# Reading a Binder's Interface on a YigZ Family Protein

The target is a YigZ family protein from Methylococcaceae, and the binder is a small protein of 80 residues.

Target sequence: MAFAYRIKTTKGTICRFHDAGEPSGTAGKPIFKYIEGHDLINVLCVVVRYLGGIKLGAGGLTRAYGNTAKQAIKEADIDEFIELARLSVVLDYKHLQSFEYNLKKFTGTIISKDFAGQVTLIVQLPESLVDEFLQVFPGRRVT

Starting binder: DTPINVILVVRQDDDDDDDLAPYMLKARPVDKGELEIKARYKGKGKITKEQEKEIFEKLKKLLKREFGIKKVKIEVERRR

A model of the two together, with the target as the first chain:
């Protein structure tokens, strides 16, 4: 029973994967890579493989387990379990449309807008993209 | 304290591309050291009731080992 999980706790995020009798790095690690690559939290994905006919090589096993996890996670309704960050961004009004367009490239959404001398936005985007986002736009994390 | 999505996928090693019977499970804490899991069978794959029982017993052992859970209750919903 190969598995991987990524769970956010009050003390941080805990992650584990286990290959469970498969060759090292061929089962649990591919599952975990999908979870981590999509910033999923509070997810345990377990894959059970029954004995059968054809043995796959390490590359084939890796791909099979990864694709299996990908398909199963897509069928689950887990959008609410993507790890997100909130940032505060201050813009001039003339840059708002361009920012909104670029925010979509970072899979981001606008949570609030505050219109004063400048536009102050609270945005939400995947945690893994925050560092790249901040290289392009000025912003600060909001707790 | 936080609900966990448990995704259980059963892969039969049978050489054709009809291979996935995912269970979608939602686990929530009930009491200290106890976990309730509601399982929904979503696949078209073929597993026996004996295989299903073995899989769920192994899942219970995994949860007890990994998370220190004393009791796991699994309910299965079947939809076709």

The structures, and every change in binding described here, come from computation and not from measurement.

## The first strand

What happens when three residues near the start of the binder change together: I4M in the loop before the first strand, and I7L and V9A within it? Predicted binding is improved, and this version becomes the current lead. Met4 still touches the target's Ile7. Leu7 keeps its backbone pairing with Leu44 and Val46 and stays among Cys45, Ile73 and Ala76, trading Ala72 for Val43. Ala9 keeps its backbone bonds to Val46 and Val48 but gives up Val9's side-chain contact with Thr68 and Ala72. The contacts alone don't explain the gain, and the three replacements can't be separated.

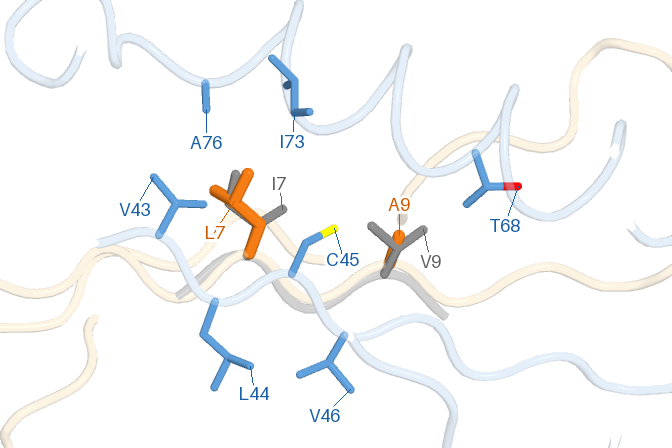
Binder replacements I7L and V9A, old side chains gray and new ones orange, with target residues including Leu44, Val46, Thr68 and Ile73 in blue. The close-ups each come from a single predicted structure, whose polar contacts are dashed; the text counts only contacts that most of the models share.

Does the neighboring position, also on the first strand, accept a polar side chain, V6Q? Here predicted binding is reduced, so the current lead stays. Val6 rests against the target's Leu44, while Gln6 makes only light contact with Asn42, Val43 and Leu44. Binder Lys26 picks up a salt bridge with the target's Asp77, which doesn't make up the difference. A likely reason is that a polar side chain is a poorer partner for Leu44 than a hydrophobic one.

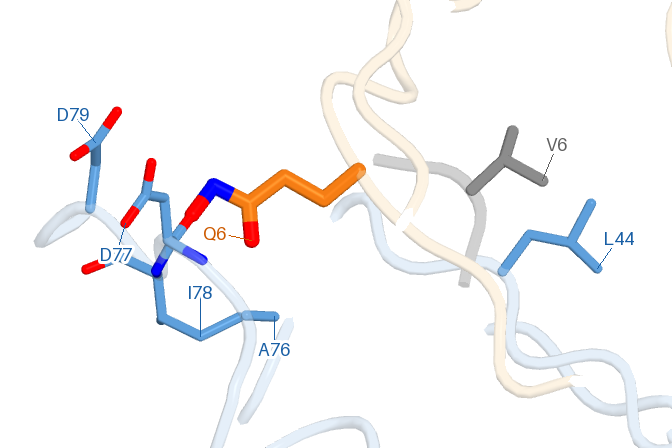
Binder replacement V6Q, with target residues Leu44, Ala76, Asp77, Ile78 and Asp79.

## The first helix joins in

Now one strand residue and two from the first helix: what do A9T, E54P and I55A do as a set? They leave predicted binding reduced, and the current lead is kept. Thr9 holds the backbone pairing and regains contact with the target's Thr68. On the helix, Glu54's slight contact with Tyr50 disappears, and Ala55 only grazes Val48 and Tyr50, where Ile55 sat firmly. The shorter Ala55 probably fills that spot less well, but the round can't say which replacement costs most.

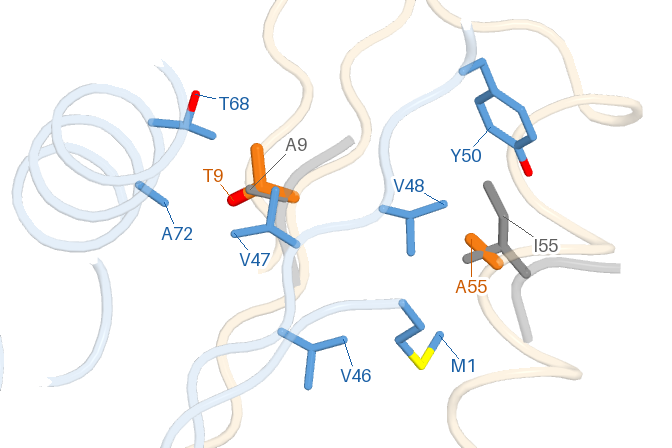
Binder replacements A9T and I55A, with target residues including Met1, Val48, Tyr50, Thr68 and Ala72.

Further along the same helix, does it matter which positively charged residue sits at position 58? Take K58R alone. Predicted binding is unchanged, and the current lead carries on without it. Lys58 touches the target's Met1, and so does Arg58. Both side chains are long and positively charged, which probably explains why the exchange counts for so little.

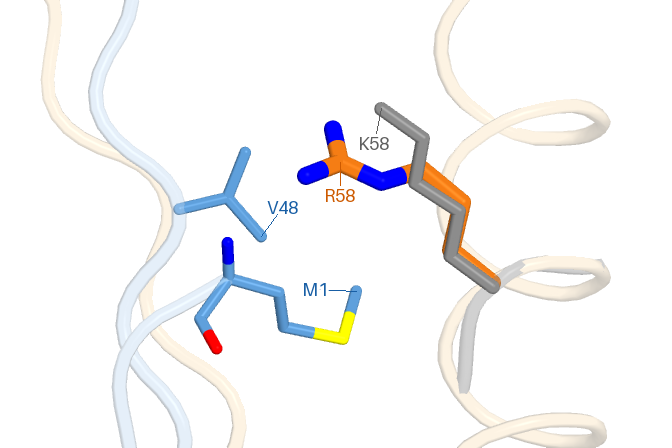
Binder replacement K58R, with target residues Met1 and Val48.

## The second strand

Position 22, on the second strand, holds a proline with no lasting contact to the target. What if it becomes isoleucine, P22I? Predicted binding is improved by a large margin, and the new version is the current lead. Ile22 reaches the target's Ala72 and Glu75, on a helix. Elsewhere, binder Arg11 gains a hydrogen bond to Thr68, while Asp13 loses its salt bridge with Arg49. Since this replacement stands alone, the gain belongs to it, and the likeliest source is the larger hydrophobic side chain now covering Ala72.

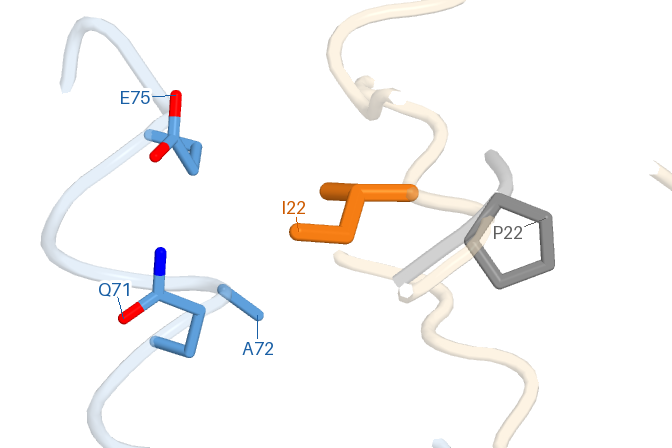
Binder replacement P22I, with target residues Gln71, Ala72 and Glu75.

## Arg11 and the helix end

Can the strand do without its arginine while the helix trades two side chains for isoleucine? The set is R11V, L59I and F67I. Predicted binding is much reduced, and the current lead stands. Val11 keeps the backbone pairing with the target's Val48 and Tyr50 and touches Thr68, but the hydrogen bond to Thr68 is gone. Ile59 still meets Met1. Ile67 keeps Ile7 but loses Tyr5. Valine can't form a side-chain hydrogen bond, which may be part of the loss. How much each replacement contributes remains unknown.

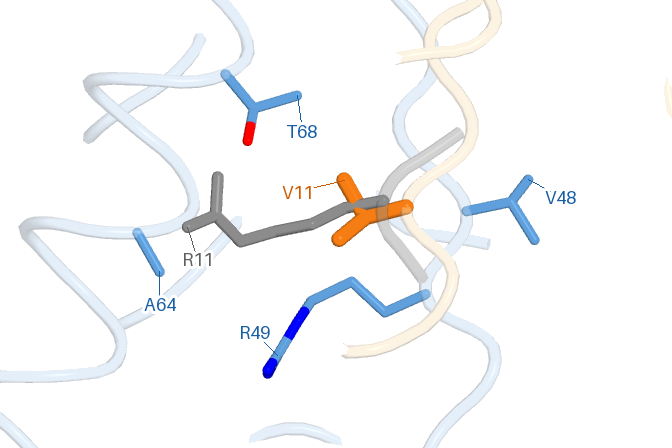
Binder replacement R11V, with target residues Val48, Arg49, Ala64 and Thr68.

What about L8I and V10R on the strand, joined by F67M on the helix? Again the drop in predicted binding is large, and the current lead is untouched. Ile8 makes only faint contact with the target's Val46 and Val48, where Leu8 rested on Val46. Arg10 still lies against Tyr50, and Met67 still reaches Tyr5 and Ile7. Arg11, though unchanged, loses its bond to Thr68. One possible factor is the positive charge placed at position 10, near the target's own Arg49, but the three replacements can't be told apart.

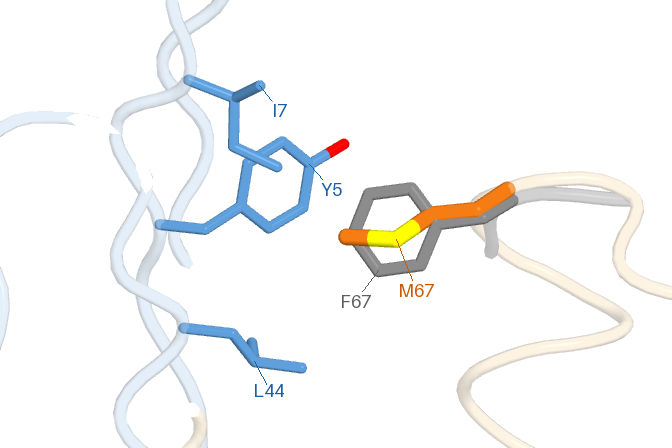
Binder replacement F67M, with target residues Tyr5, Ile7 and Leu44.

## The corner around Asp77

Three polar or charged residues come in together: N5Q on the first strand, M24D on the second, and K42R in a loop. Do they help? They do: predicted binding is improved, and this becomes the current lead. Gln5 keeps its backbone pairing with the target's Asn42 and Leu44, and its side chain gains a hydrogen bond to the backbone of Asp77. Asp24 leaves Phe81, rests on Ala76 and also bonds to the backbone of Asp77. Arg42 touches Glu75 and Asp77 only lightly. Binder Lys26 now bonds to Asp77's backbone too and forms a salt bridge with Asp79. Side chains able to hydrogen-bond plausibly suit this exposed backbone, though credit for the gain is shared.

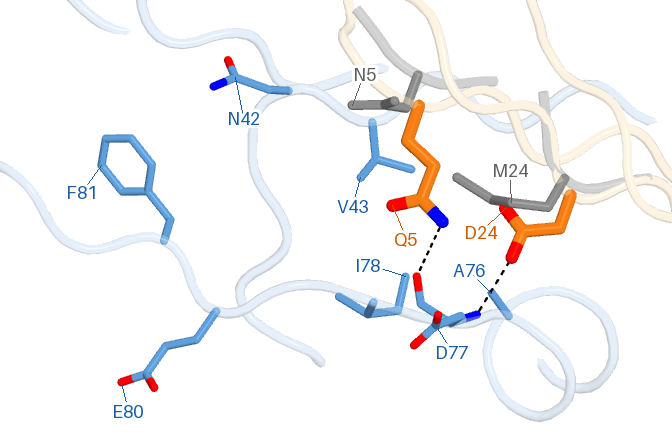
Binder replacements N5Q and M24D, with target residues including Asn42, Ala76, Asp77 and Phe81.

Back on the first strand, is any positive charge enough at position 11? R11K tests it alone. Predicted binding is reduced, and the current lead remains. Lys11 keeps the backbone pairing with the target's Val48 and Tyr50 but loses the side-chain hydrogen bond to Thr68. Binder Leu20 also lets go of Thr68. Charge is preserved here, so the lost bond is the likelier reason.

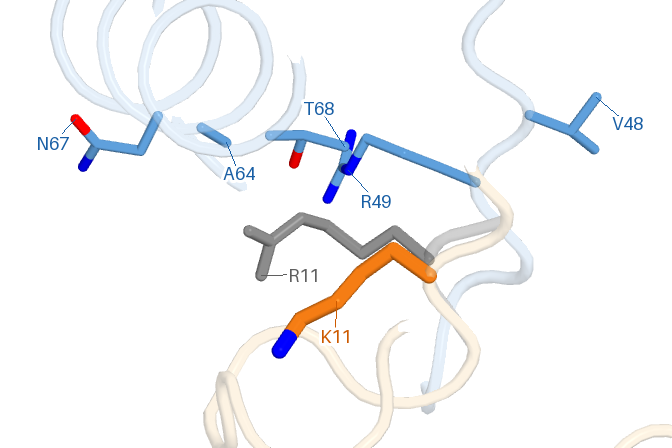
Binder replacement R11K, with target residues Val48, Arg49, Ala64, Asn67 and Thr68.

With the lead changed since it was first tried, does K58R on the helix now behave differently? No: predicted binding is unchanged once more, and the current lead keeps its lysine. Either side chain rests on the target's Met1, which again suggests that two long, positive residues are interchangeable here.

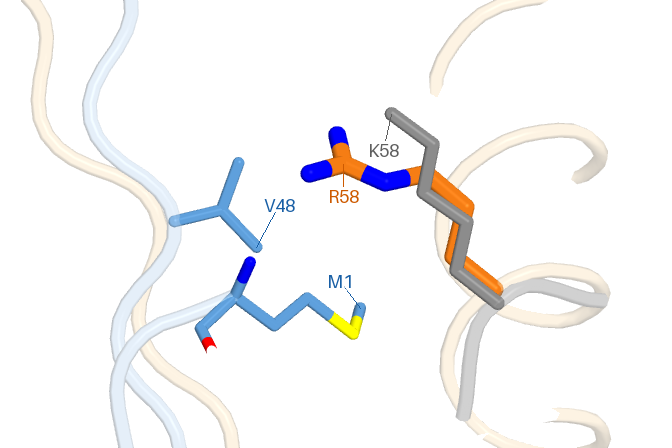
Binder replacement K58R in the newer lead, with target residues Met1 and Val48.

## The hydrophobic row

How freely can the first strand and its flanks be rewritten? This round combines M4L, V6P and Q12Y. Predicted binding is much reduced, and the current lead holds. Leu4 touches more of the target (Ile7, Asn42, Val43 and Leu44) but loses Met4's backbone bond to Asn42. Pro6 still meets Leu44, and Tyr12 adds Gly52 to Tyr50. Meanwhile Gln5 and Asp24 both lose their bonds to Asp77's backbone. Those losses may matter more than the added contacts, but no single replacement can be blamed.

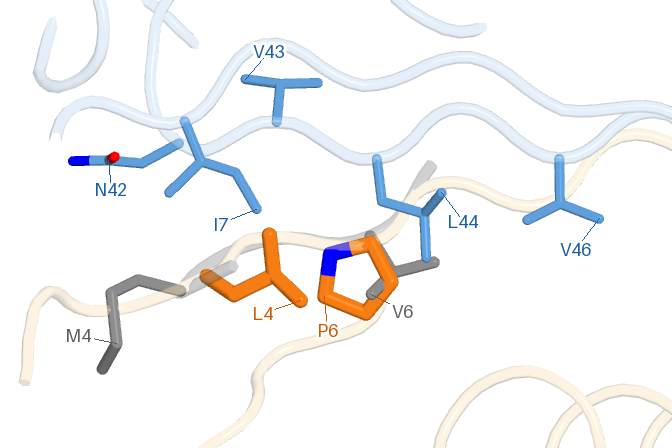
Binder replacements M4L and V6P, with target residues including Ile7, Asn42, Val43 and Leu44.

What if a charge goes into the middle of that strand, L7D, alongside V6L and the helix replacement F67I? The result is a large drop in predicted binding, and the current lead stays. Leu6 still covers the target's Leu44. Asp7 keeps the backbone pairing but touches only Cys45, losing Val43, Ala72, Ile73 and Ala76. Ile67 loses its steady contact with the target. A charged side chain is a poor match for such a hydrophobic patch, probably a large part of the trouble, though the round doesn't isolate it.

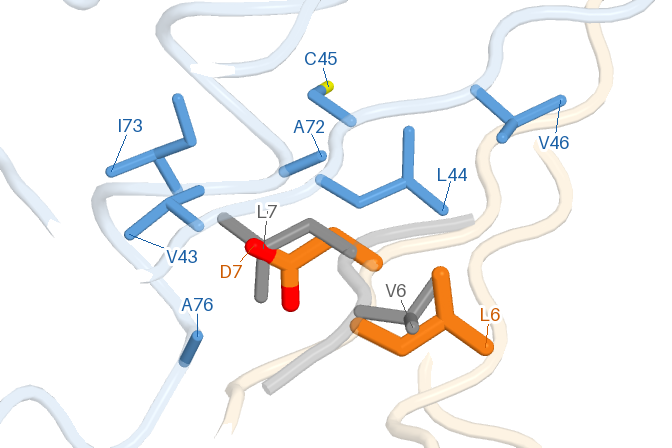
Binder replacements L7D and V6L, with target residues including Leu44, Cys45, Ala72, Ile73 and Ala76.

Along the helix, how do Q51K, K58E and E66A fare together? Predicted binding is unchanged, and the current lead goes on as before. Lys51 sits more firmly on the target's Tyr50, and Glu58 still touches Met1 despite its reversed charge. Ala66, by contrast, loses Phe3, Tyr5 and the hydrogen bond to Tyr5. Why that loss doesn't show is unclear; a small gain elsewhere in the set could be hiding it.

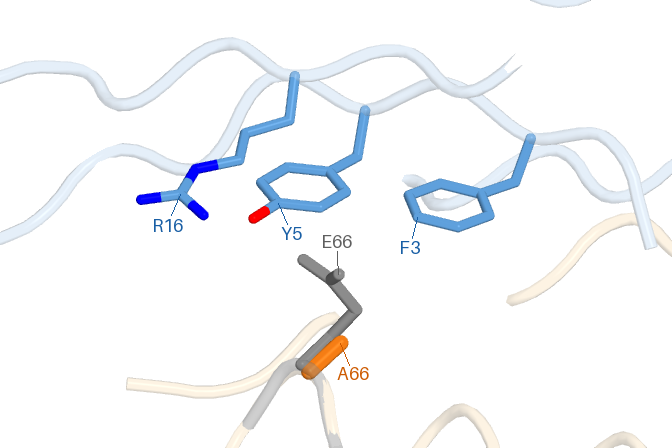
Binder replacement E66A, with target residues Phe3, Tyr5 and Arg16.

## Back to the Asp77 corner

Can lysine stand in for aspartate on the second strand, D24K, when D1E and M4L come with it? Predicted binding is reduced, and the current lead is retained. Lys24 still rests on the target's Ala76 but loses its bond to Asp77's backbone, and binder Gln5 and Lys26 lose theirs as well. Leu4 gains side-chain contacts while giving up Met4's backbone bond to Asn42, and Glu1 drops some faint touches. The loosened hold on Asp77 is a reasonable suspect, shared among three replacements.

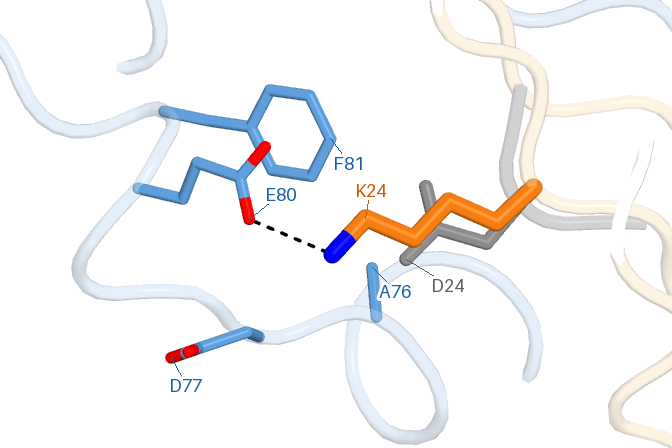
Binder replacement D24K, with target residues Ala76, Asp77, Glu80 and Phe81.

Suppose position 5 turns acidic, Q5D, with A9G on the same strand and R42K in the loop. Does the interface hold? Predicted binding is reduced, and the current lead is unmoved. Asp5 and Gly9 keep their backbone pairing, and Lys42 makes the same light contacts as Arg42. What goes is Gln5's bond to the backbone of the target's Asp77, along with Lys26's salt bridge to Asp79. Aspartate is shorter than glutamine, which may be why the bond is lost, but Gly9 could matter too.

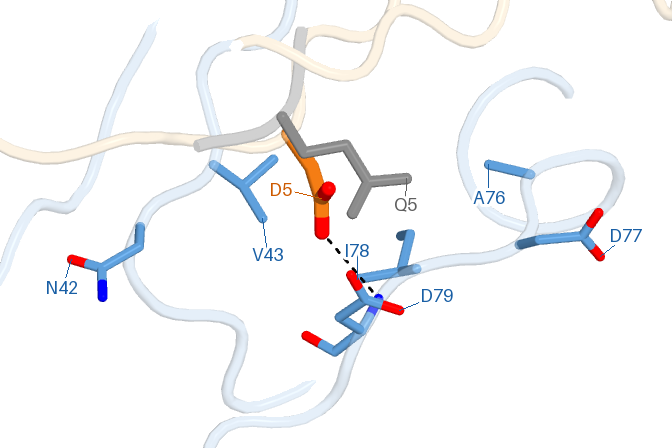
Binder replacement Q5D, with target residues including Asn42, Val43, Asp77 and Asp79.

Would aromatic bulk improve the hydrophobic row? L7F and, on the helix, L59F arrive with K26S on the second strand. Predicted binding is much reduced, and the current lead survives. Phe7 keeps all of Leu7's contacts and adds the target's Ile78, and Phe59 touches Met1 and Val46 more firmly. Ser26, however, loses both the bond to Asp77's backbone and the salt bridge with Asp79, as an uncharged side chain must lose the latter. That may outweigh the added contact, though the bulk itself could also be at fault.

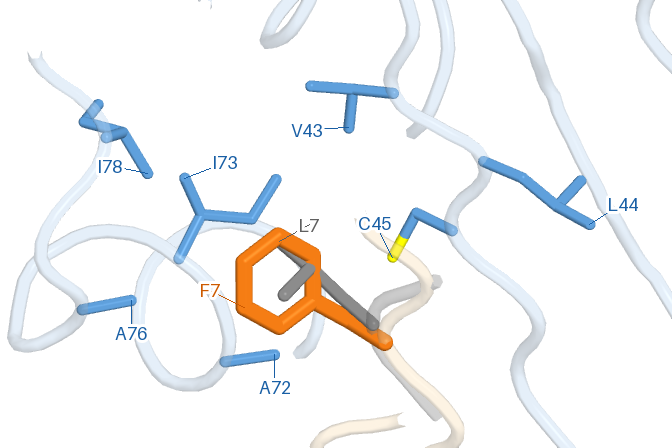
Binder replacement L7F, with target residues including Val43, Cys45, Ile73, Ala76 and Ile78.

## The small residue at position 9

What does the largest side chain do where alanine sits on the first strand? A9W is tried alone, and predicted binding is much reduced; the current lead keeps its alanine. Trp9 holds the backbone pairing and even gains the target's Thr68, Gln71 and Ala72. But binder Leu20 loses Thr68 and Gln71, and Ile22 loses Gln71. The likely reason is size: tryptophan seems to take space its neighbors were using.

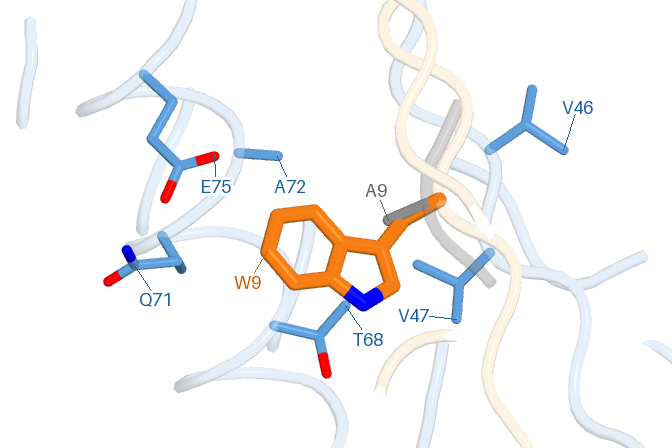
Binder replacement A9W, with target residues including Val46, Thr68, Gln71 and Ala72.

And if valine returns there, A9V, with Q5N on the same strand and Q12D in the loop after it? Predicted binding is again much reduced, so the current lead stays. Val9 touches the target's Thr68. Asn5 keeps its backbone pairing but not the bond to Asp77's backbone, Asp12 only skims Tyr50, and Lys26 loses Asp79. Asparagine is shorter than glutamine, which may account for the lost bond, but the blame can't be divided.

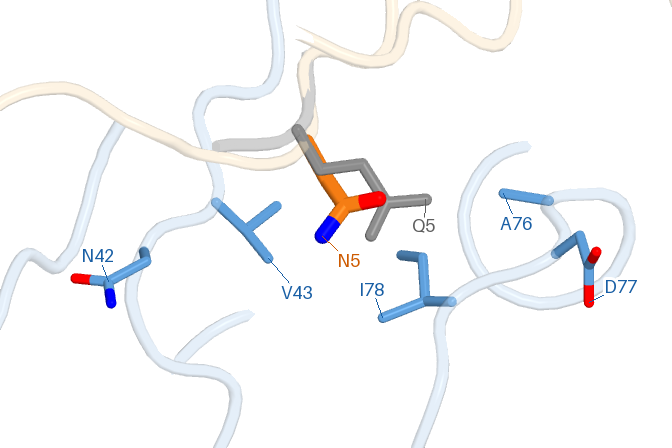
Binder replacement Q5N, with target residues Asn42, Val43, Ala76, Asp77 and Ile78.

The best design overall is therefore the one that took in N5Q, M24D and K42R, on top of P22I and the opening set I4M, I7L and V9A. Its predicted binding is far better than the starting design's.

Final binder: DTPMQVLLAVRQDDDDDDDLAIYDLKARPVDKGELEIKARYRGKGKITKEQEKEIFEKLKKLLKREFGIKKVKIEVERRR

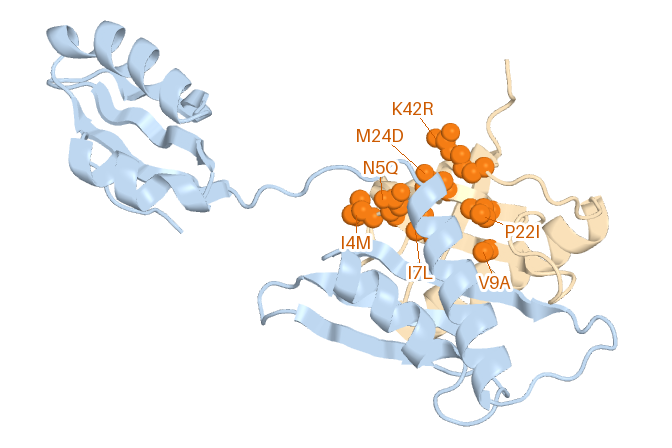
The whole final complex, target pale blue and binder pale orange, with side chains that differ from the start shown as orange spheres.

## What this target wants from a binder

The predictions favor a first strand that pairs with target residues 42 to 50 through its backbone. That pairing is not enough, since it persists in many weaker variants; the side chains decide the rest.

At position 7, they favor leucine among Val43, Cys45, Ala72, Ile73 and Ala76. Charge looks unsuitable there and phenylalanine doubtful, though both were tried only in company. Position 6 wants a hydrophobic residue against Leu44, and glutamine alone weakens it. Position 9 favors alanine: tryptophan alone is costly, while threonine, glycine and valine did poorly only within sets. Position 11 wants arginine, with its bond to Thr68; lysine is not an equal substitute.

The clearest single gain is isoleucine at position 22, against Ala72 and Glu75. Around Asp77, Gln5, Asp24 and Lys26 form a polar cluster worth keeping, though its members were never tested singly. On the helix, position 58 is tolerant, and Phe67 is best left alone, with the caution that its replacements always came in groups.

Above all, avoid judging a replacement by its added contacts: several variants touch more of the target and are still predicted to bind less well.